Nanobody design against a cytochrome c domain-containing protein

A tryptophan, the bulkiest of side chains, marks the site considered here on a cytochrome c domain-containing protein from Acidimicrobiales. It shares a loop with valine, arginine and proline, near an alanine-rich helical stretch. All structures and binding outcomes below are computed estimates, and none has been measured.

Target sequence: MRRRTRSSTALLAVVFAIAGCTDDAPSLSARAEEGKALAQARGCAACHAGVGSDAAIGPSWRGLWGTTVTLDDGSQVVADEAYVRASARTPDAQRRPGDWVRMPTFSPDQLSDTELDLIIAYLRELGDQ

Starting nanobody: QVQLQESGGGLVQPGGSLRLSCTASESLSNINIVGWYRQISGKERELVARILIMYDHTDYSDSVKGRFTITRDNTKNTVYLQMNSLKRGDTAVYYCNAIVLRRGELYQIWGQGTQVTVSS

The predicted pose of the binder on its target:
């Protein structure tokens, strides 16, 4: 009498999927890192938080990109590339209510369009944080 | 840390002029912004004029624009406020302010203030 009894105990393998929690904000691109360093070297952090200081003289750059900004005439604009560029070139055209400190006008000789493009890259990617 | 010393305040008649001086303990090239503020009795301190040192860029409050001029002399580490066509409403304590950013740290420095009195 040959009895083969193999009890196959089905091992329910509970696979713990270790979901790696990436708790990091997206890292800045090389272009945005260059824009951050340039903004610091050009003194933007003396007035603006979110570029290496907590200055509160001008608006914070933290969370600025893509928001709706109300101007002193009651109109609304999106804080996009055109807004940032106009803030550097024609700041008096885009004043916010209650701003007592005027942002300086930066000529292209003081802050070139290429340099401003780098700063804008930083502002955009800071908004993704 | 940068220190600021104001001078040049005093008593002046309406329509008169004064020059305020703000002397820094360091080269002005080490300072990002120098500003003049004033405090009118019973009011909050308000901006009068400022200069961005790196850019030699000046701004004025609307109440003083065309009457006041901010200038600097790097050889004396001094910022001036020329105040012309003074009005009784310009009576205040005037303060020099410096904004210095070093290695990501913001420093704001105030002078002791100098009294300007516009009275007949």
């Amino acid at each position: 009498m040959r009895r083969r009894t193999r009890s196959s105990t089905a091992l329910l393998a509970v696979v713990f999927a270790i979901a790696g929690c990436t708790d990091d904000a997206p890292s800045l691109s090389a272009r945005a890192e260059e824009g951050k360093a340039l903004a610091q070297a050009r003194g933007c952090a003396a007035c603006h938080a979110g570029v290496g200081s907590d200055a509160a003289i001008g608006p914070s750059w933290r969370g600025l990109w893509g928001t709706t900004v109300t101007l002193d005439d009651g109109s609304q604009v999106v804080a996009d590339e055109a807004y940032v560029r106009a803030s550097a070139r024609t700041p008096d055209a885009q004043r916010r209510p209650g701003d007592w400190v005027r942002m300086p006008t930066f000529s292209p000789d003081q802050l070139s369009d290429t340099e401003l493009d780098l700063i804008i890259a930083y502002l955009r990617e800071l908004g993704d944080q | 840390q940068v220190q600021l010393q104001e001078s040049g305040g005093g008593l002046v008649q309406p329509g008169g002029s004064l020059r305020l001086s703000c002397t820094a303990s360091e080269s002005l090239s080490n300072i990002n912004i120098v500003g003049w503020y004033r405090q009118i009795s019973g009011k909050e301190r308000e901006l009068v004029a400022r200069i961005l040192i790196m850019y030699d860029h000046t701004d004025y409050s609307d109440s003083v624009k065309g009457r006041f001029t901010i200038t600097r002399d790097n050889t004396k580490n001094t910022v001036y406020l020329q105040m012309n066509s003074l009005k009784r409403g310009d009576t205040a304590v005037y303060y020099c302010n410096a904004i210095v950013l070093r290695r990501g740290e913001l420093y704001q420095i105030w002078g002791q203030g100098t009294q300007v009195t516009v009275s007949s």

Numbering is sequential along each chain, with no antibody scheme. Each variant mutates the working design, meaning the best nanobody so far.

Y55→F removes the hydroxyl from a CDR2 tyrosine that lies against target R42, F106 and Q110 and hydrogen-bonds to the R42 backbone. The predicted binding verdict is unfavorable. The variant cannot be placed reliably on the target, and losing the hydrogen bond is a plausible cause.

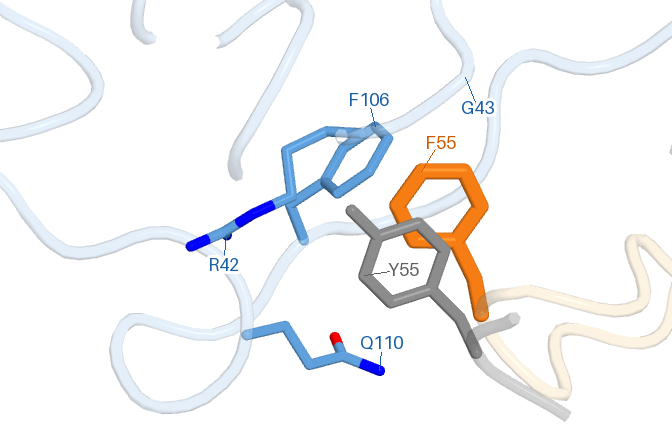
Y55→F with target R42, F106 and Q110, showing the old side chain in gray, the new in orange and target residues in blue. Dashes in these pictures mark polar contacts in a single prediction; some don't hold up in repeat predictions, and the text doesn't count them.

M54→W puts a large ring system where a CDR2 methionine rests on target R42. With this mutation, modelled binding suffers. No dependable pose emerges, though a rigid indole may fit less easily than a flexible chain.

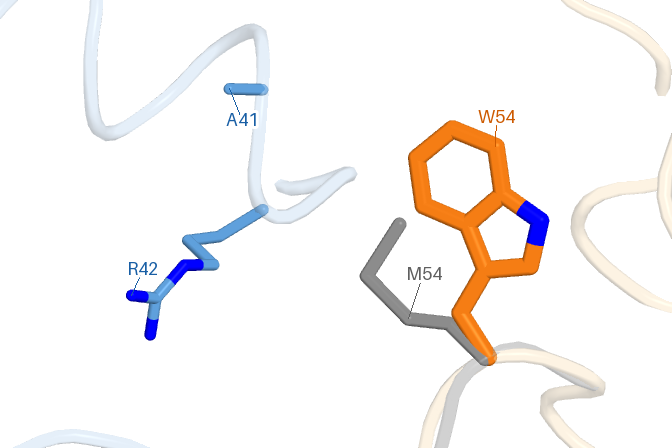
M54→W laid onto the earlier pose, with target A41 and R42.

D59→I makes a CDR2 aspartate touching target R102 hydrophobic. Binding to the target is predicted to be impaired. The new contacts are uncertain, but a negative charge beside that arginine may be useful.

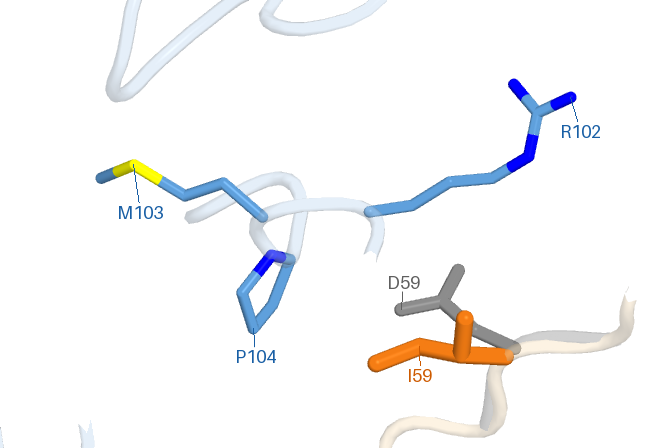
D59→I laid onto the earlier pose, with target R102, M103 and P104.

Y55→L trades the tyrosine against target R42, F106 and Q110 for a smaller aliphatic residue. The computed verdict on binding is unfavorable. There is no trustworthy pose to inspect, but leucine's lack of both ring and hydroxyl could account for it.

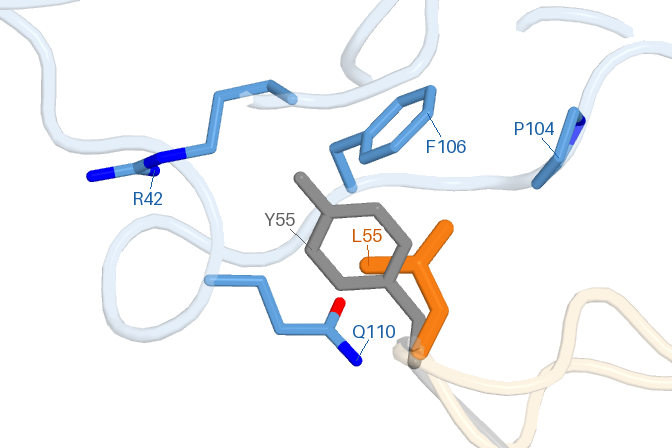
Y55→L laid onto the earlier pose, with target R42, F106 and Q110.

D59→T gives the position next to target R102 a neutral, polar side chain. Here predicted binding suffers. The complex is too uncertain to read, although the result suggests that polarity alone cannot replace aspartate.

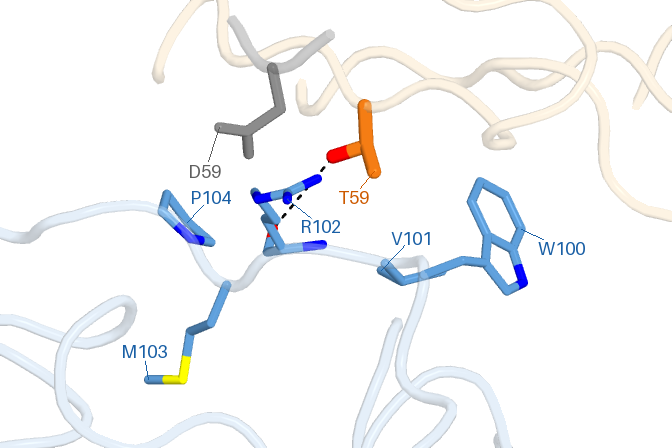
D59→T with target residues W100 through P104.

L106→N places an amide where a CDR3 leucine touches target A46 and A55. Modelled binding is roughly preserved. The asparagine meets target S53 instead, perhaps an even exchange, and the starting nanobody remains the working design.

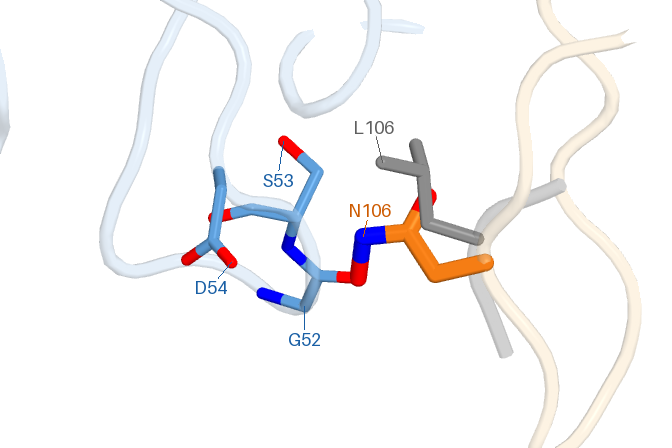
L106→N with target G52, S53 and D54, the old binder laid onto the new pose.

R50→L replaces a CDR2 arginine that contacts target V101 and hydrogen-bonds to the backbone of target R102. The predicted binding verdict is favorable, and L50 joins the working design. Leucine keeps the V101 contact without the hydrogen bond, while binder L106 leaves target A46. A hydrophobic residue probably suits the valine better, and it removes a positive charge near the target's arginine.

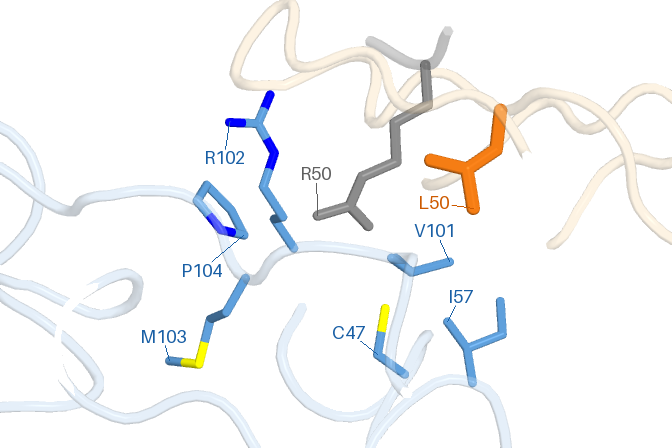
R50→L with target I57, V101 and R102.

E105→D shortens an acidic CDR3 residue that has no consistent contact with the target. Computed binding is essentially unaffected. Aspartate finds no lasting partner either, which likely explains the indifference, and E105 stays.

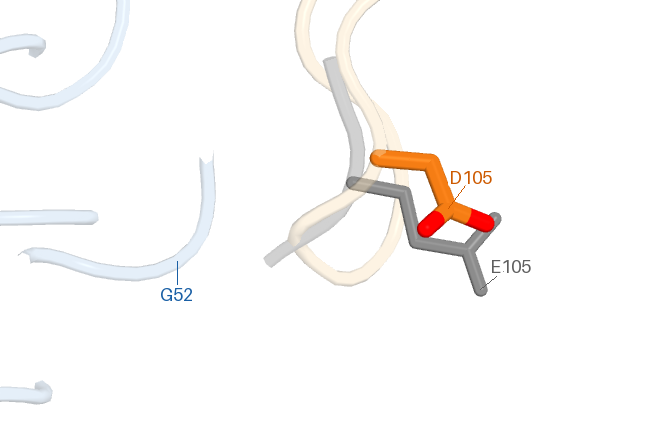
E105→D with target G52.

I33→Y introduces an aromatic ring where a CDR1 isoleucine sits on target A46. Predicted binding is improved, and Y33 is carried forward. The tyrosine reaches both A46 and I57 of the target, probably covering this nonpolar patch more fully. Other binder residues adjust: L47 gains target I57, L101 moves from target A45 to Q40, L106 moves from target A55 to A45, and N32 loses target A46.

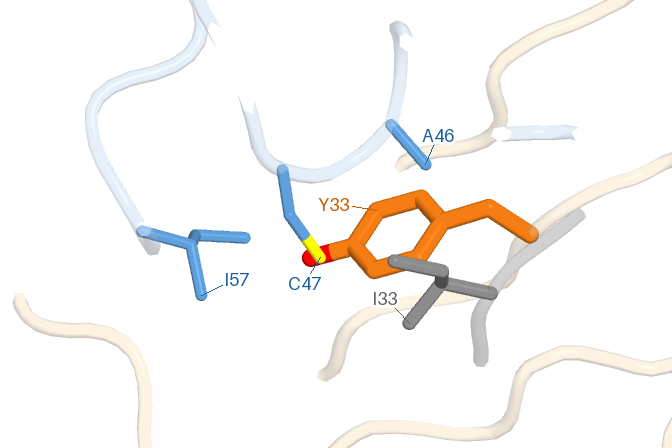
I33→Y with target A46, C47 and I57.

L52→I moves the branch point of a CDR2 side chain lying against target P104. The modelled binding verdict is unfavorable. Isoleucine still touches the proline, so the contacts do not explain the difference.

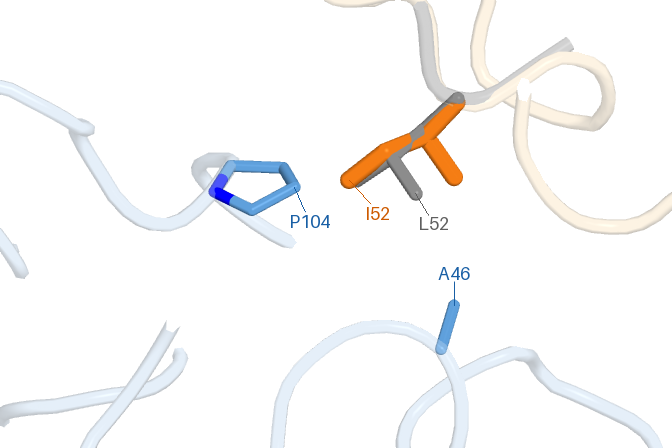
L52→I with target A46 and P104.

Y33→R swaps the ring on target A46 and I57 for a long, charged chain. In the prediction, binding suffers. Arginine keeps the I57 contact and hydrogen-bonds to the A46 backbone, but no longer nestles against that alanine. Nonpolar coverage seems to be worth more here than the added bond.

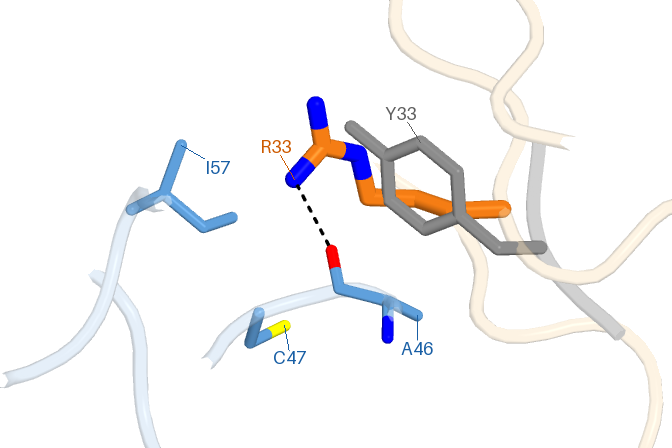
Y33→R with target A46, C47 and I57.

Y55→G deletes the side chain that meets target R42, F106 and Q110. Computed binding is severely impaired. No reliable pose results; glycine offers none of the tyrosine's surface and may also loosen CDR2.

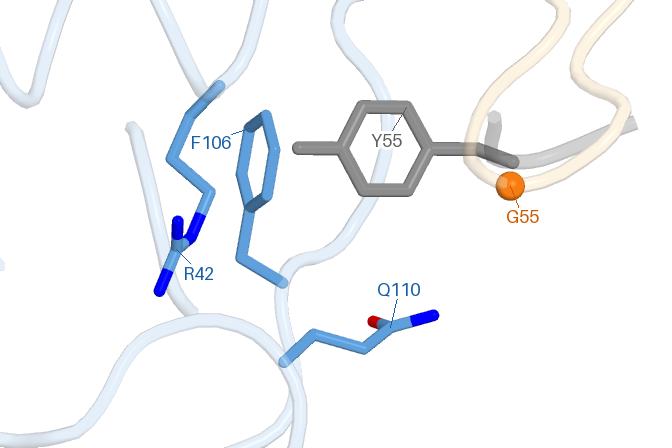
Y55→G laid onto the earlier pose, with target R42, F106 and Q110.

N32→Q lengthens a CDR1 amide that now only grazes target Q40, A41 and G43. The predicted binding verdict is favorable, and Q32 enters the working design. Glutamine hydrogen-bonds to the backbone of target Q40, while binder L101 loses touch with that residue. The extra methylene probably brings the amide within reach of the helix.

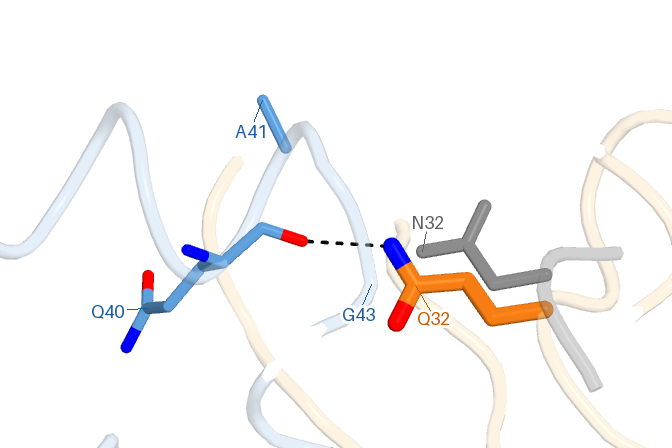
N32→Q with target Q40, A41 and G43.

M54→V substitutes a short, branched residue for the methionine on target R42. With valine, modelled binding suffers. The position loses steady contact, although binder L101 picks up target A41. Taken with the tryptophan variant, this suggests a need for both reach and flexibility.

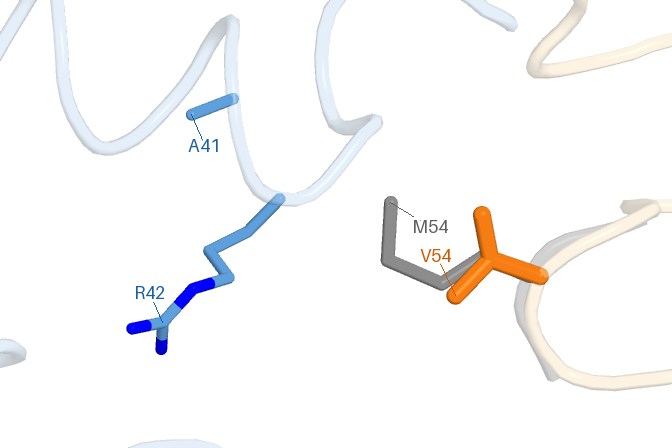
M54→V with target A41 and R42.

Y55→S keeps a hydroxyl but drops the ring of the tyrosine, which now touches target R42 and F106 and bonds to the R42 backbone. Binding is predicted to be greatly impaired. Serine makes no sustained contact, presumably because it is too short to reach either partner.

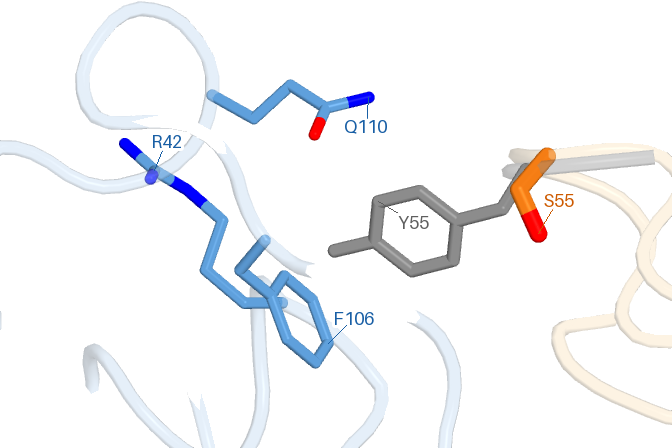
Y55→S with target R42, F106 and Q110.

L50→R restores the original arginine where leucine rests on target V101. The computed binding verdict is strongly unfavorable. Arginine regains its bond to the backbone of target R102, but the V101 contact disappears and binder H57 loses its own bond to that backbone. The two binder residues may compete there, and charge repulsion could add to the cost.

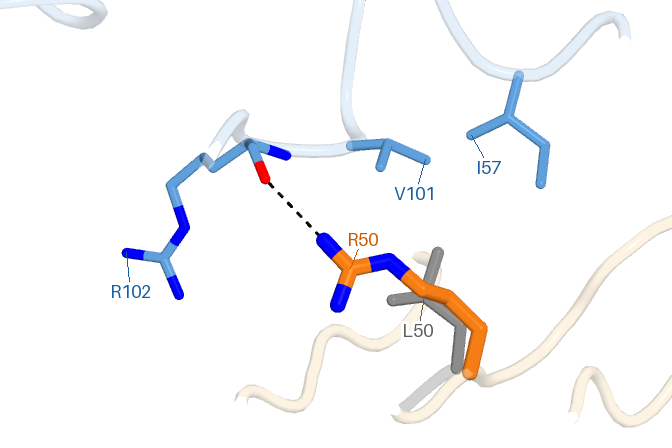
L50→R with target I57, V101 and R102.

D59→L replaces the aspartate, which by now lies along target W100, V101 and R102 and hydrogen-bonds to the R102 backbone. Predicted binding suffers heavily. Leucine touches target V101 and P104 and makes no such bond. Binder Y55 and H57 gain hydrogen bonds to target Q110, but binder Q32, Y33 and L50 lose target Q40, I57 and V101, respectively. Since isoleucine and threonine also fare worse, aspartate may help set the position of the whole interface.

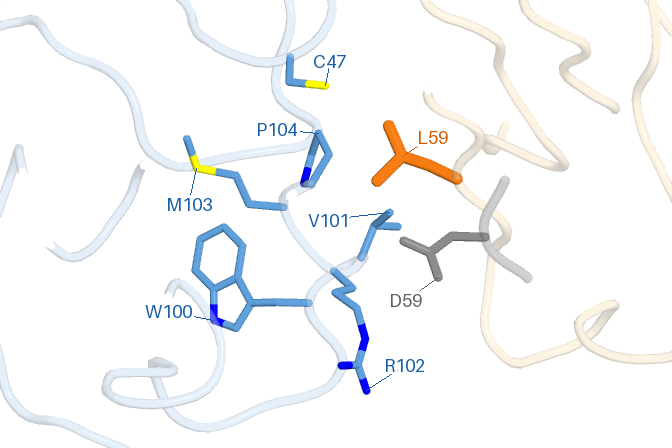
D59→L with target W100, V101, R102 and P104.

The best design overall carries N32→Q, I33→Y and R50→L. It is predicted to bind far better than the starting nanobody, and its interface is modelled with confidence.

Final nanobody: QVQLQESGGGLVQPGGSLRLSCTASESLSNIQYVGWYRQISGKERELVALILIMYDHTDYSDSVKGRFTITRDNTKNTVYLQMNSLKRGDTAVYYCNAIVLRRGELYQIWGQGTQVTVSS

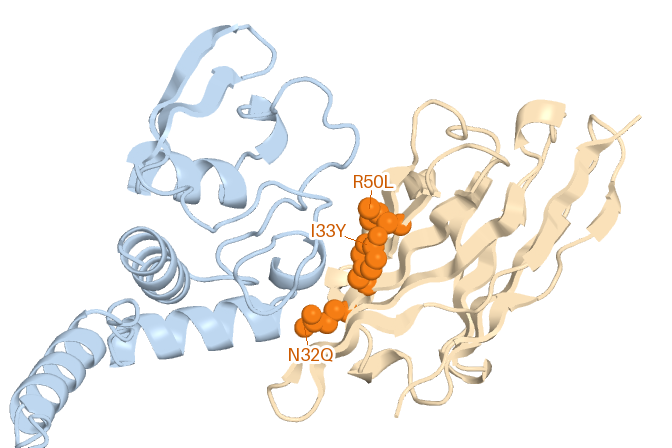
The final complex, with the target in pale blue, the binder in pale orange and the side chains from N32→Q, I33→Y and R50→L as orange spheres.

The predictions favor a binder that engages both the target's W100 to F106 loop and its helical stretch. Along the loop, they favor a hydrophobic leucine at binder position 50 against target V101, leucine at 52 against target P104, and aspartate at 59 beside target R102. Binder H57 bonds to the loop's backbone and framework residues L47 and S61 touch target W100, though no variant tests these.

On the helical side, the preferred binder residues are a glutamine at 32 long enough to reach the target Q40 backbone, an aromatic ring at 33 over target A46 and I57, and a flexible methionine at 54 on target R42. Binder position 55 appears to need both the ring and the hydroxyl of tyrosine. CDR3 positions 105 and 106 tolerate the mutations tried.

The predictions argue against arginine at binder positions 33 and 50, isoleucine at 52, a short or bulky residue at 54, trimming Y55 and neutralizing D59. On this target's nonpolar patches, they favor keeping hydrophobic contact over trading it for an arginine's hydrogen bond.